Interviewer: The target is a VanZ-like domain-containing protein from Chloroflexota, with this sequence: MVHRTATALLFRRWLPLLFWMAAIFFMSNQPSEILPIYGSWDWVVKKGAHFLAYALLAVLAFRVTREGPRPYLTAFFIAVAYAISDEIHQLFVDGRHGTAVDVMIDSLGALAALWLIHRKQITTNWERNR

The starting design is a 94-residue minibinder: MEEPIKFLVDIAEELLEELEKELKKNKDNKKKAKFIVAVYEHGLSGIMGALALLGDKKNVKKVGDKFLKIFKKSPEYKKAYPQIKMQIEAILDI

Predicted starting complex, target first:
């Protein structure tokens, strides 16, 4: 039986993830002509933003998955599935192009974030057990 | 405690296990099987790309070979196998 308190705690863990997914969708829904242009740095800045956006997405997904089975795999899967969905969505936005390179960069961002979480948990456990 | 390579390989092995399980579960639903392969291929490409950037081409090949073996069971095998194999070989050239 699920109590209101347990349901509220589950909602609080999901809310940041859902918000960030909506934020990524909103930014992907903008036509390219209103996005900033950074000259010769434009490609690097935009790919860096993708890396960081999906790094954060993986962190927020891990907050949901961490008490379940295979939390790193599940968080990574969520990030990759969303990146593919975002790539498909971009095909319908003028001037935006989803590519396999974008999904790879998003995946690397997610993996980097999950690695840092994993490393920090190992370090924290060492300190607690000492 | 754990090397980044071991972390990446562990996730890749878990992904491959779940891929095989999901393809067996959905063997009669070609559309769903096609979507499953697409999601898992992109995830494994990310991991193989990370392994290649760390210089561990042995594990890129190991993960790639396991994926191709499982992929032969999918409805897209005949159409997509050459393209996916070429993608893995391109990652090995990084």
């Amino acid at each position: 039986m699920v109590h209101r308190t347990a349901t509220a705690l589950l909602f609080r863990r999901w809310l940041p993830l859902l918000f960030w997914m909506a934020a990524i969708f909103f930014m992907s829904n903008q036509p390219s002509e209103i996005l900033p242009i950074y000259g010769s740095w434009d490609w690097v800045v935009k790919k860096g933003a993708h890396f960081l956006a999906y790094a954060l997405l993986a962190v927020l997904a891990f907050r949901v998955t961490r008490e379940g089975p295979r939390p790193y795999l599940t968080a990574f899967f969520i990030a990759v599935a969303y990146a593919i969905s975002d790539e498909i969505h971009q095909l319908f936005v003028d001037g935006r192009h989803g590519t396999a390179v974008d999904v790879m960069i998003d995946s690397l961002g997610a993996l980097a974030a999950l690695w840092l979480i994993h490393r920090k948990q190992i370090t924290t456990n060492w300190e607690r057990n000492r | 405690m754990e090397e980044p390579i071991k972390f990446l390989v562990d996730i890749a092995e878990e992904l491959l296990e779940e891929l095989e399980k999901e393809l067996k579960k959905n063997k009669d639903n070609k559309k769903k099987a096609k979507f499953i392969v697409a999601v898992y291929e992109h995830g494994l490409s990310g991991i193989m790309g990370a392994l290649a950037l760390l210089g561990d081409k042995k594990n890129v090949k190991k993960v790639g070979d396991k994926f191709l073996k499982i992929f032969k069971k999918s409805p897209e095998y005949k159409k997509a196998y050459p393209q996916i194999k070429m993608q893995i070989e391109a990652i090995l050239d990084i």

Where do they meet?

Designer: On a largely hydrophobic surface of the target's helices. All structures and binding outcomes here are computational predictions, not measured results. From the binder's first helix, P4 rests on the target's W115, F7 on Y72, L114, W115 and H118, L8 on L111, and L15 on L73 and F76. Binder E14 lies against target L73 and loop residue R70, with which binder E17 and E18 form salt bridges. From the binder's second helix, V39, Y40, H42 and I47 cover the target's F76, F77, A81, I84, V103 and L111.

Interviewer: What does E3Q/L15Y/G43N/I47V do to the binder?

Designer: It is expected to hurt. The mutant has no reliable pose, so explanations are inferences from the old contacts. Binder L15, G43 and I47 all face target F76. Tyrosine and asparagine add bulk and polarity there, while valine shortens the reach. E3 only grazes target W115.

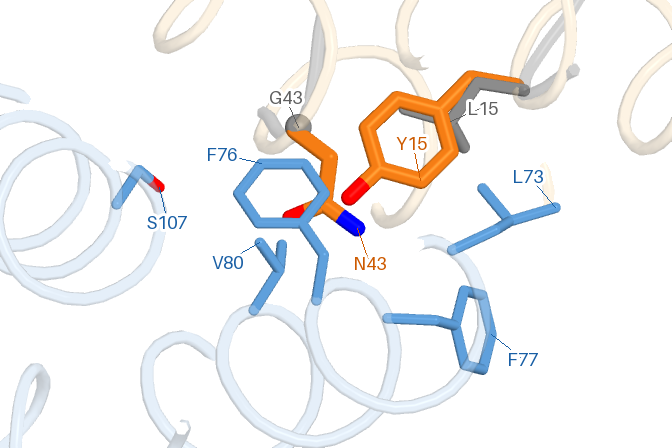
L15Y and G43N overlaid on the earlier pose near target L73, F76 and V80, with old side chains gray, new ones orange and target residues blue. Dashes in these pictures mark polar contacts in a single prediction; the text counts only contacts that most of the models share.

Interviewer: And E2D/P4K/L8R/I11M?

Designer: The calculation disfavors it and cannot place it with confidence. Positive charges replace the binder's nonpolar contacts with target W115 and L111, plausibly a poor trade. The edit at lightly touching I11 could also contribute; E2 has no steady partner.

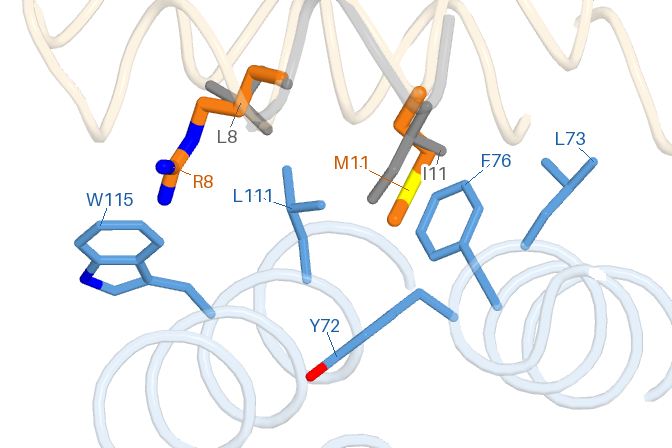
I11M and L8R near target Y72, L73, F76 and L111.

Interviewer: What about P4D/E17M?

Designer: It is predicted to weaken binding greatly. No dependable pose remains. Aspartate puts a charge where proline meets target W115, and methionine cannot keep the salt bridge to R70. Either could be responsible.

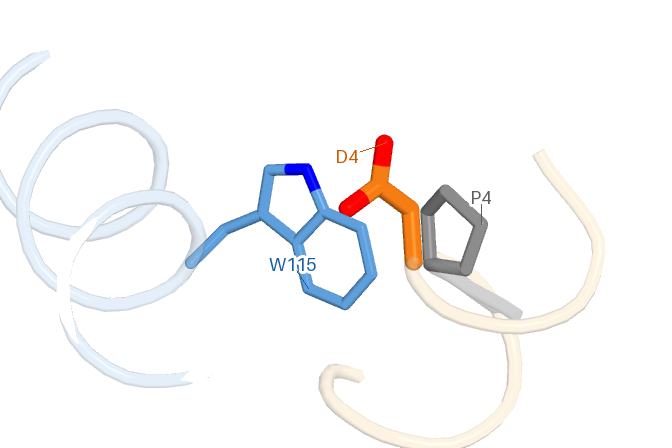
P4D overlaid on the earlier pose beside target W115.

Interviewer: How does E14V/E17R/H42N/S45V fare?

Designer: By the model, it is far less likely to bind, and its placement is uncertain. Two acids near target R70 disappear, one becoming a potentially repulsive arginine. The edits at binder 42 and 45 also alter the surface facing target I84, V103 and M104, so charge may be only part of it.

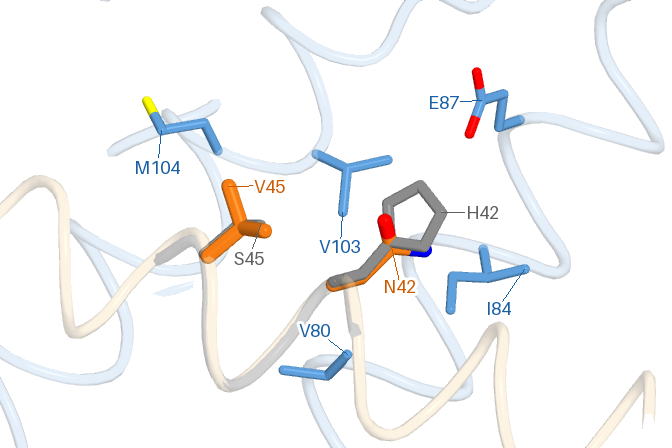
H42N and S45V overlaid on the earlier pose near target I84, V103 and M104.

Interviewer: What happens with E3D/P4T?

Designer: The calculation strongly disfavors it, leaving the pose unresolved. Both binder positions border target W115, P4 more closely. Proline offers a nonpolar ring and can help start a helix; threonine may fill those roles poorly, though E3D is not ruled out.

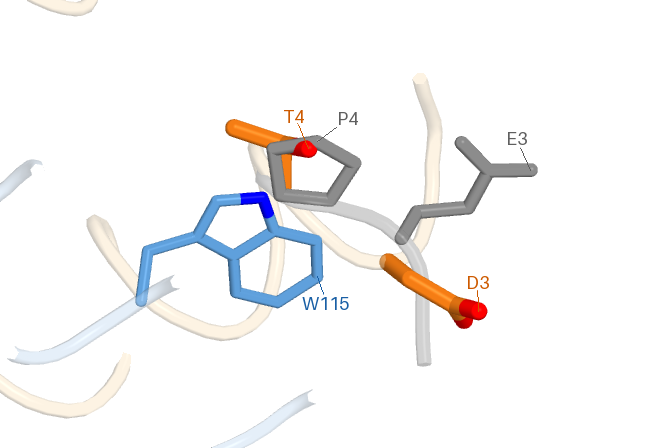
E3D and P4T beside target W115.

Interviewer: And G49Q/I94Q?

Designer: That is predicted to strengthen binding greatly, and it becomes the parent sequence. Binder G49 hardly reaches target M104, whereas glutamine lies against both M104 and L108. Its methylenes can cover nonpolar surface, and it suits a helix better than glycine. Binder E14 also gains a salt bridge to R70. Position 94 has no steady contact either way, making G49Q the likelier cause, though it is not isolated.

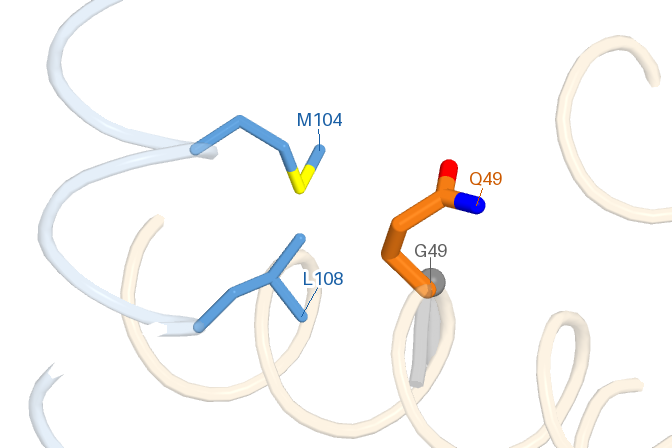
G49Q beside target M104 and L108.

Interviewer: From there, what does P4M/Q49V do?

Designer: It is expected to hurt. Binder M4 still meets target W115, and E3 now does too, but V49 keeps M104 while losing L108. The E14 salt bridge also goes. This suggests that reach matters more than hydrophobicity alone at 49.

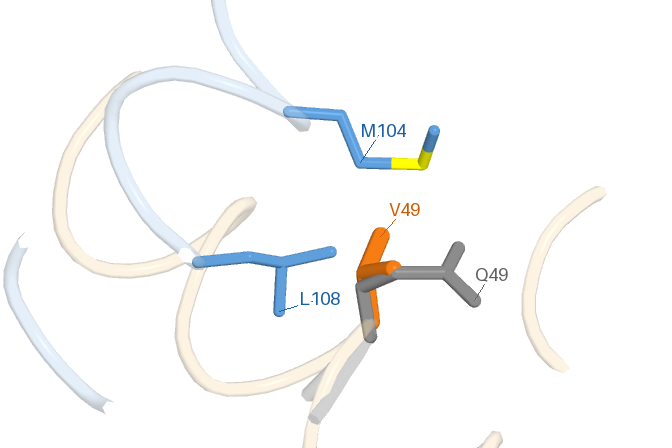
Q49V beside target M104 and L108.

Interviewer: What about F7L/A38V?

Designer: The model makes it much less likely to bind and finds no convincing pose. Leucine lacks the broad ring that binder F7 sets among target Y72, L114, W115 and H118. Valine also enlarges a position that just brushes target I84.

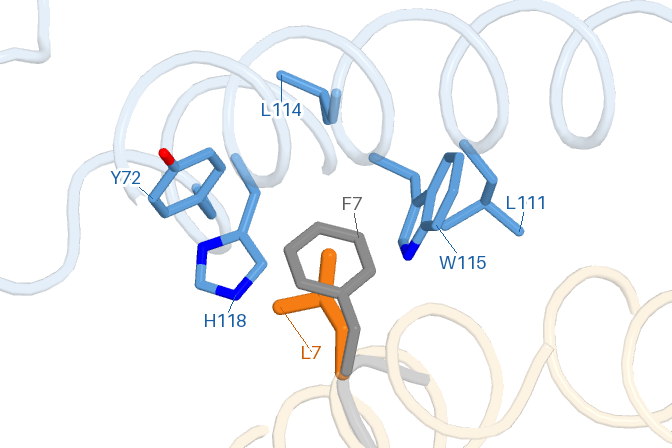
F7L overlaid on the earlier pose among target Y72, L114, W115 and H118.

Interviewer: And F7Y/A38V?

Designer: This too is expected to hurt badly, with no settled pose. The ring survives, but its added hydroxyl may fit poorly. Since both mutants share A38V, neither isolates position 7.

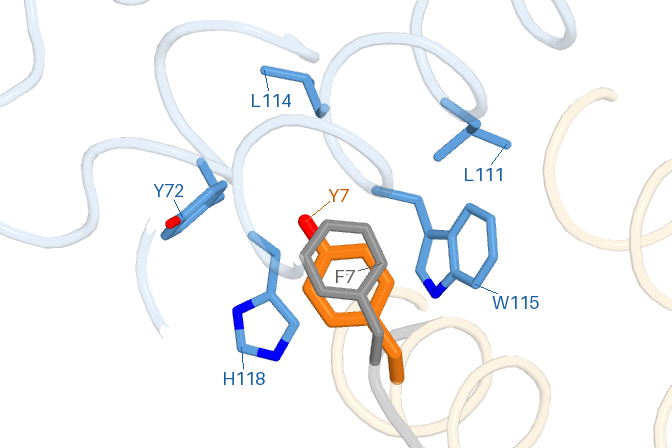
F7Y among target Y72, L114, W115 and H118.

Interviewer: How about I11T/E18Q/G46L/L53M?

Designer: It is strongly disfavored by the calculation, which yields no trustworthy arrangement. Binder G46 lies close to target M104, S107, L108 and L111, where leucine may not fit. The other edits remove a charge paired with R70, put a polar group near F76 and alter a contact with L108.

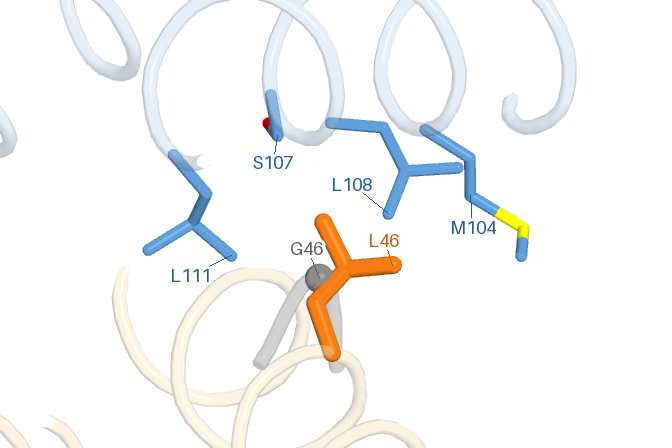
G46L facing target M104, S107, L108 and L111.

Interviewer: What does L15M/H42S give?

Designer: A mutant more likely to bind, by the model, so both edits join the parent sequence. Flexible, nonpolar M15 keeps target L73 and F76. The smaller S42 keeps I84 but gives up V103. Elsewhere, binder E14 loses target L73, and binder L53 loses L108. These contacts do not explain the gain.

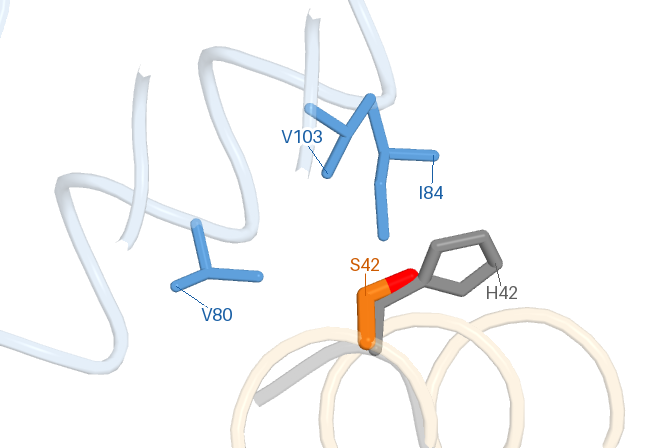
H42S near target V80, I84 and V103.

Interviewer: And E2T/F7Y?

Designer: Binding is predicted to weaken sharply, and the pose becomes uncertain. In the parent sequence, E2 now hydrogen-bonds to target H118 and touches I122, which threonine may not reach. F7Y fares badly without A38V too, adding suspicion about the hydroxyl, though it again has company.

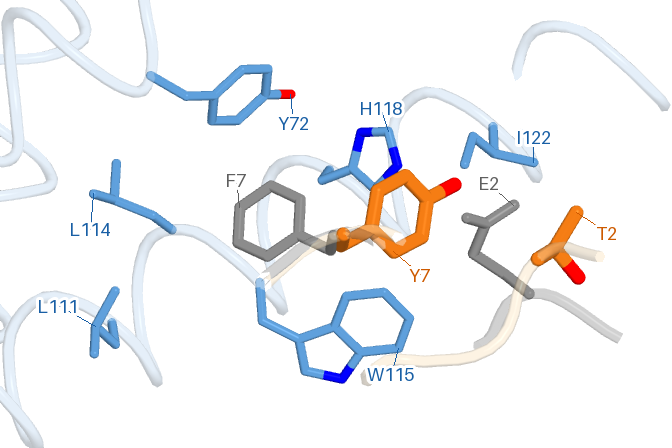
F7Y and E2T overlaid on the earlier pose near target Y72, W115, H118 and I122.

Interviewer: What about E3R/A50V?

Designer: It is expected to hurt considerably, with no clear placement. Binder A50 skims target L108 and L111, so a branched valine might crowd them. The charge reversal near target W115 could matter as well.

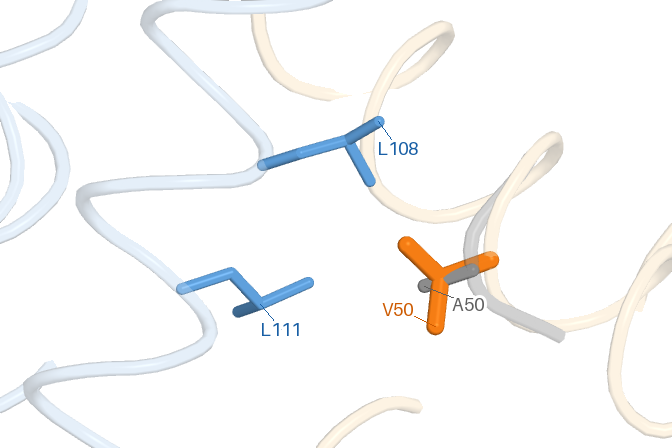
A50V facing target L108 and L111.

Interviewer: How does M1S/E2P/E14Q/S45A do?

Designer: The calculation favors it, and it becomes the parent sequence. Binder Q14 still lies against target R70, A45 only grazes M104 as serine did, and position 1 stays free. P2 loses the contacts with H118 and I122, so those look dispensable, which also casts more suspicion on F7Y. Alanine may steady the helix, but no new contact accounts for the improvement.

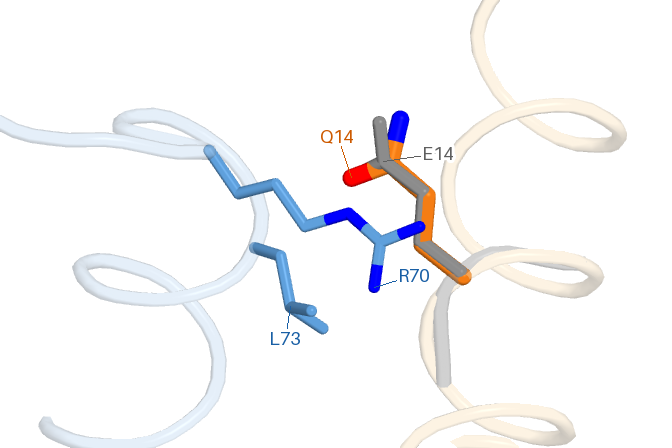
E14Q near target R70 and L73.

Interviewer: And E17W/I47M?

Designer: That mutant is far less likely to bind, according to the model, which cannot settle on a pose. Tryptophan removes an acid paired with target R70, while methionine reshapes the contact with F76 and L111.

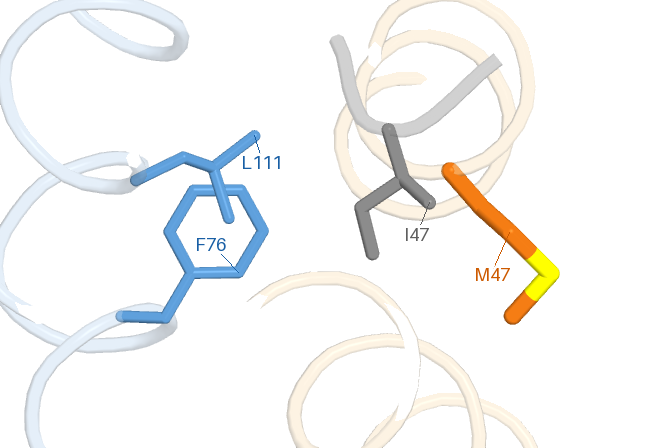
I47M overlaid on the earlier pose beside target F76 and L111.

Interviewer: What about G46F/I47M?

Designer: It is predicted to weaken binding severely, again without a reliable pose. Like leucine, phenylalanine at binder 46 may hold the helix away from target S107 and its neighbors. I47M is shared with the previous mutant, so it remains a suspect too.

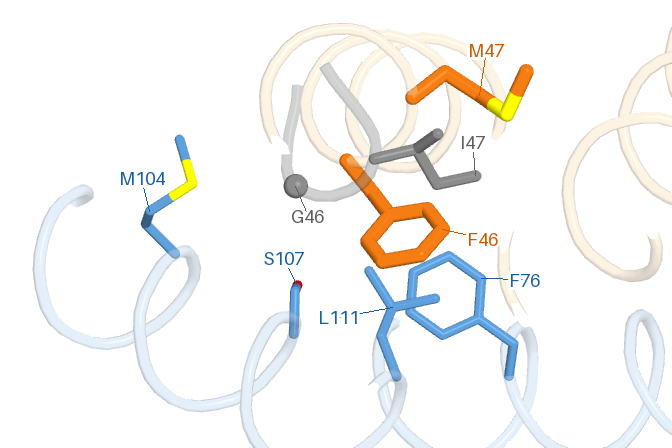
G46F and I47M overlaid on the earlier pose near target F76, M104, S107 and L111.

Interviewer: Which design comes out best overall?

Designer: The one carrying M1S/E2P/E14Q/L15M/H42S/S45A/G49Q/I94Q. It is strongly favored over the start by the calculation, with a confidently modelled interface, even though binder K21 sits near the like-charged target R70. Its sequence is: SPEPIKFLVDIAEQMLEELEKELKKNKDNKKKAKFIVAVYESGLAGIMQALALLGDKKNVKKVGDKFLKIFKKSPEYKKAYPQIKMQIEAILDQ

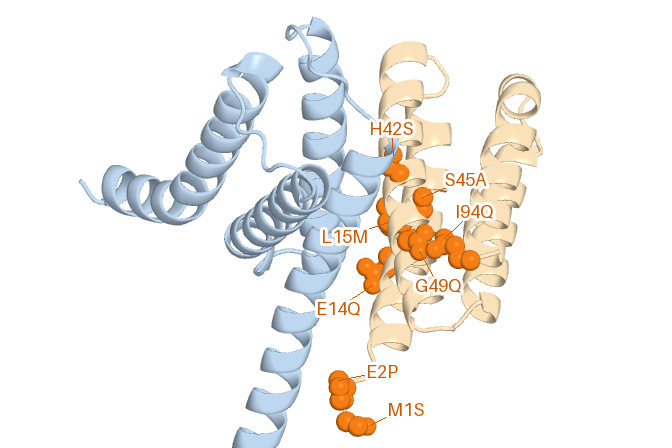
The final complex, with the target pale blue, the binder pale orange and side chains that differ from the start as orange spheres.

Interviewer: So what does this target want from a binder?

Designer: The predictions favor a closely fitted, mostly nonpolar face with acids at its edge. On the binder's first helix, that means P4 against target W115, phenylalanine at 7 among Y72, L114, W115 and H118, L8 on L111, and methionine at 15 on L73 and F76. Binder E17 and E18 pair with target R70, while 14 can be neutral.

On the binder's second helix, F35, V39 and Y40 cover the target's stretch from F77 to I84, a small serine suffices at 42, and I47 meets F76 and L111. Position 49 appears to need a side chain long enough to reach both M104 and L108, as glutamine does.

The predictions argue against added bulk at binder 38, 43, 46 and 50, charges at 4 and 8, replacing F7 or I47, and removing the acids at 17 and 18. Every mutant combines edits, so these preferences at single positions remain inferences.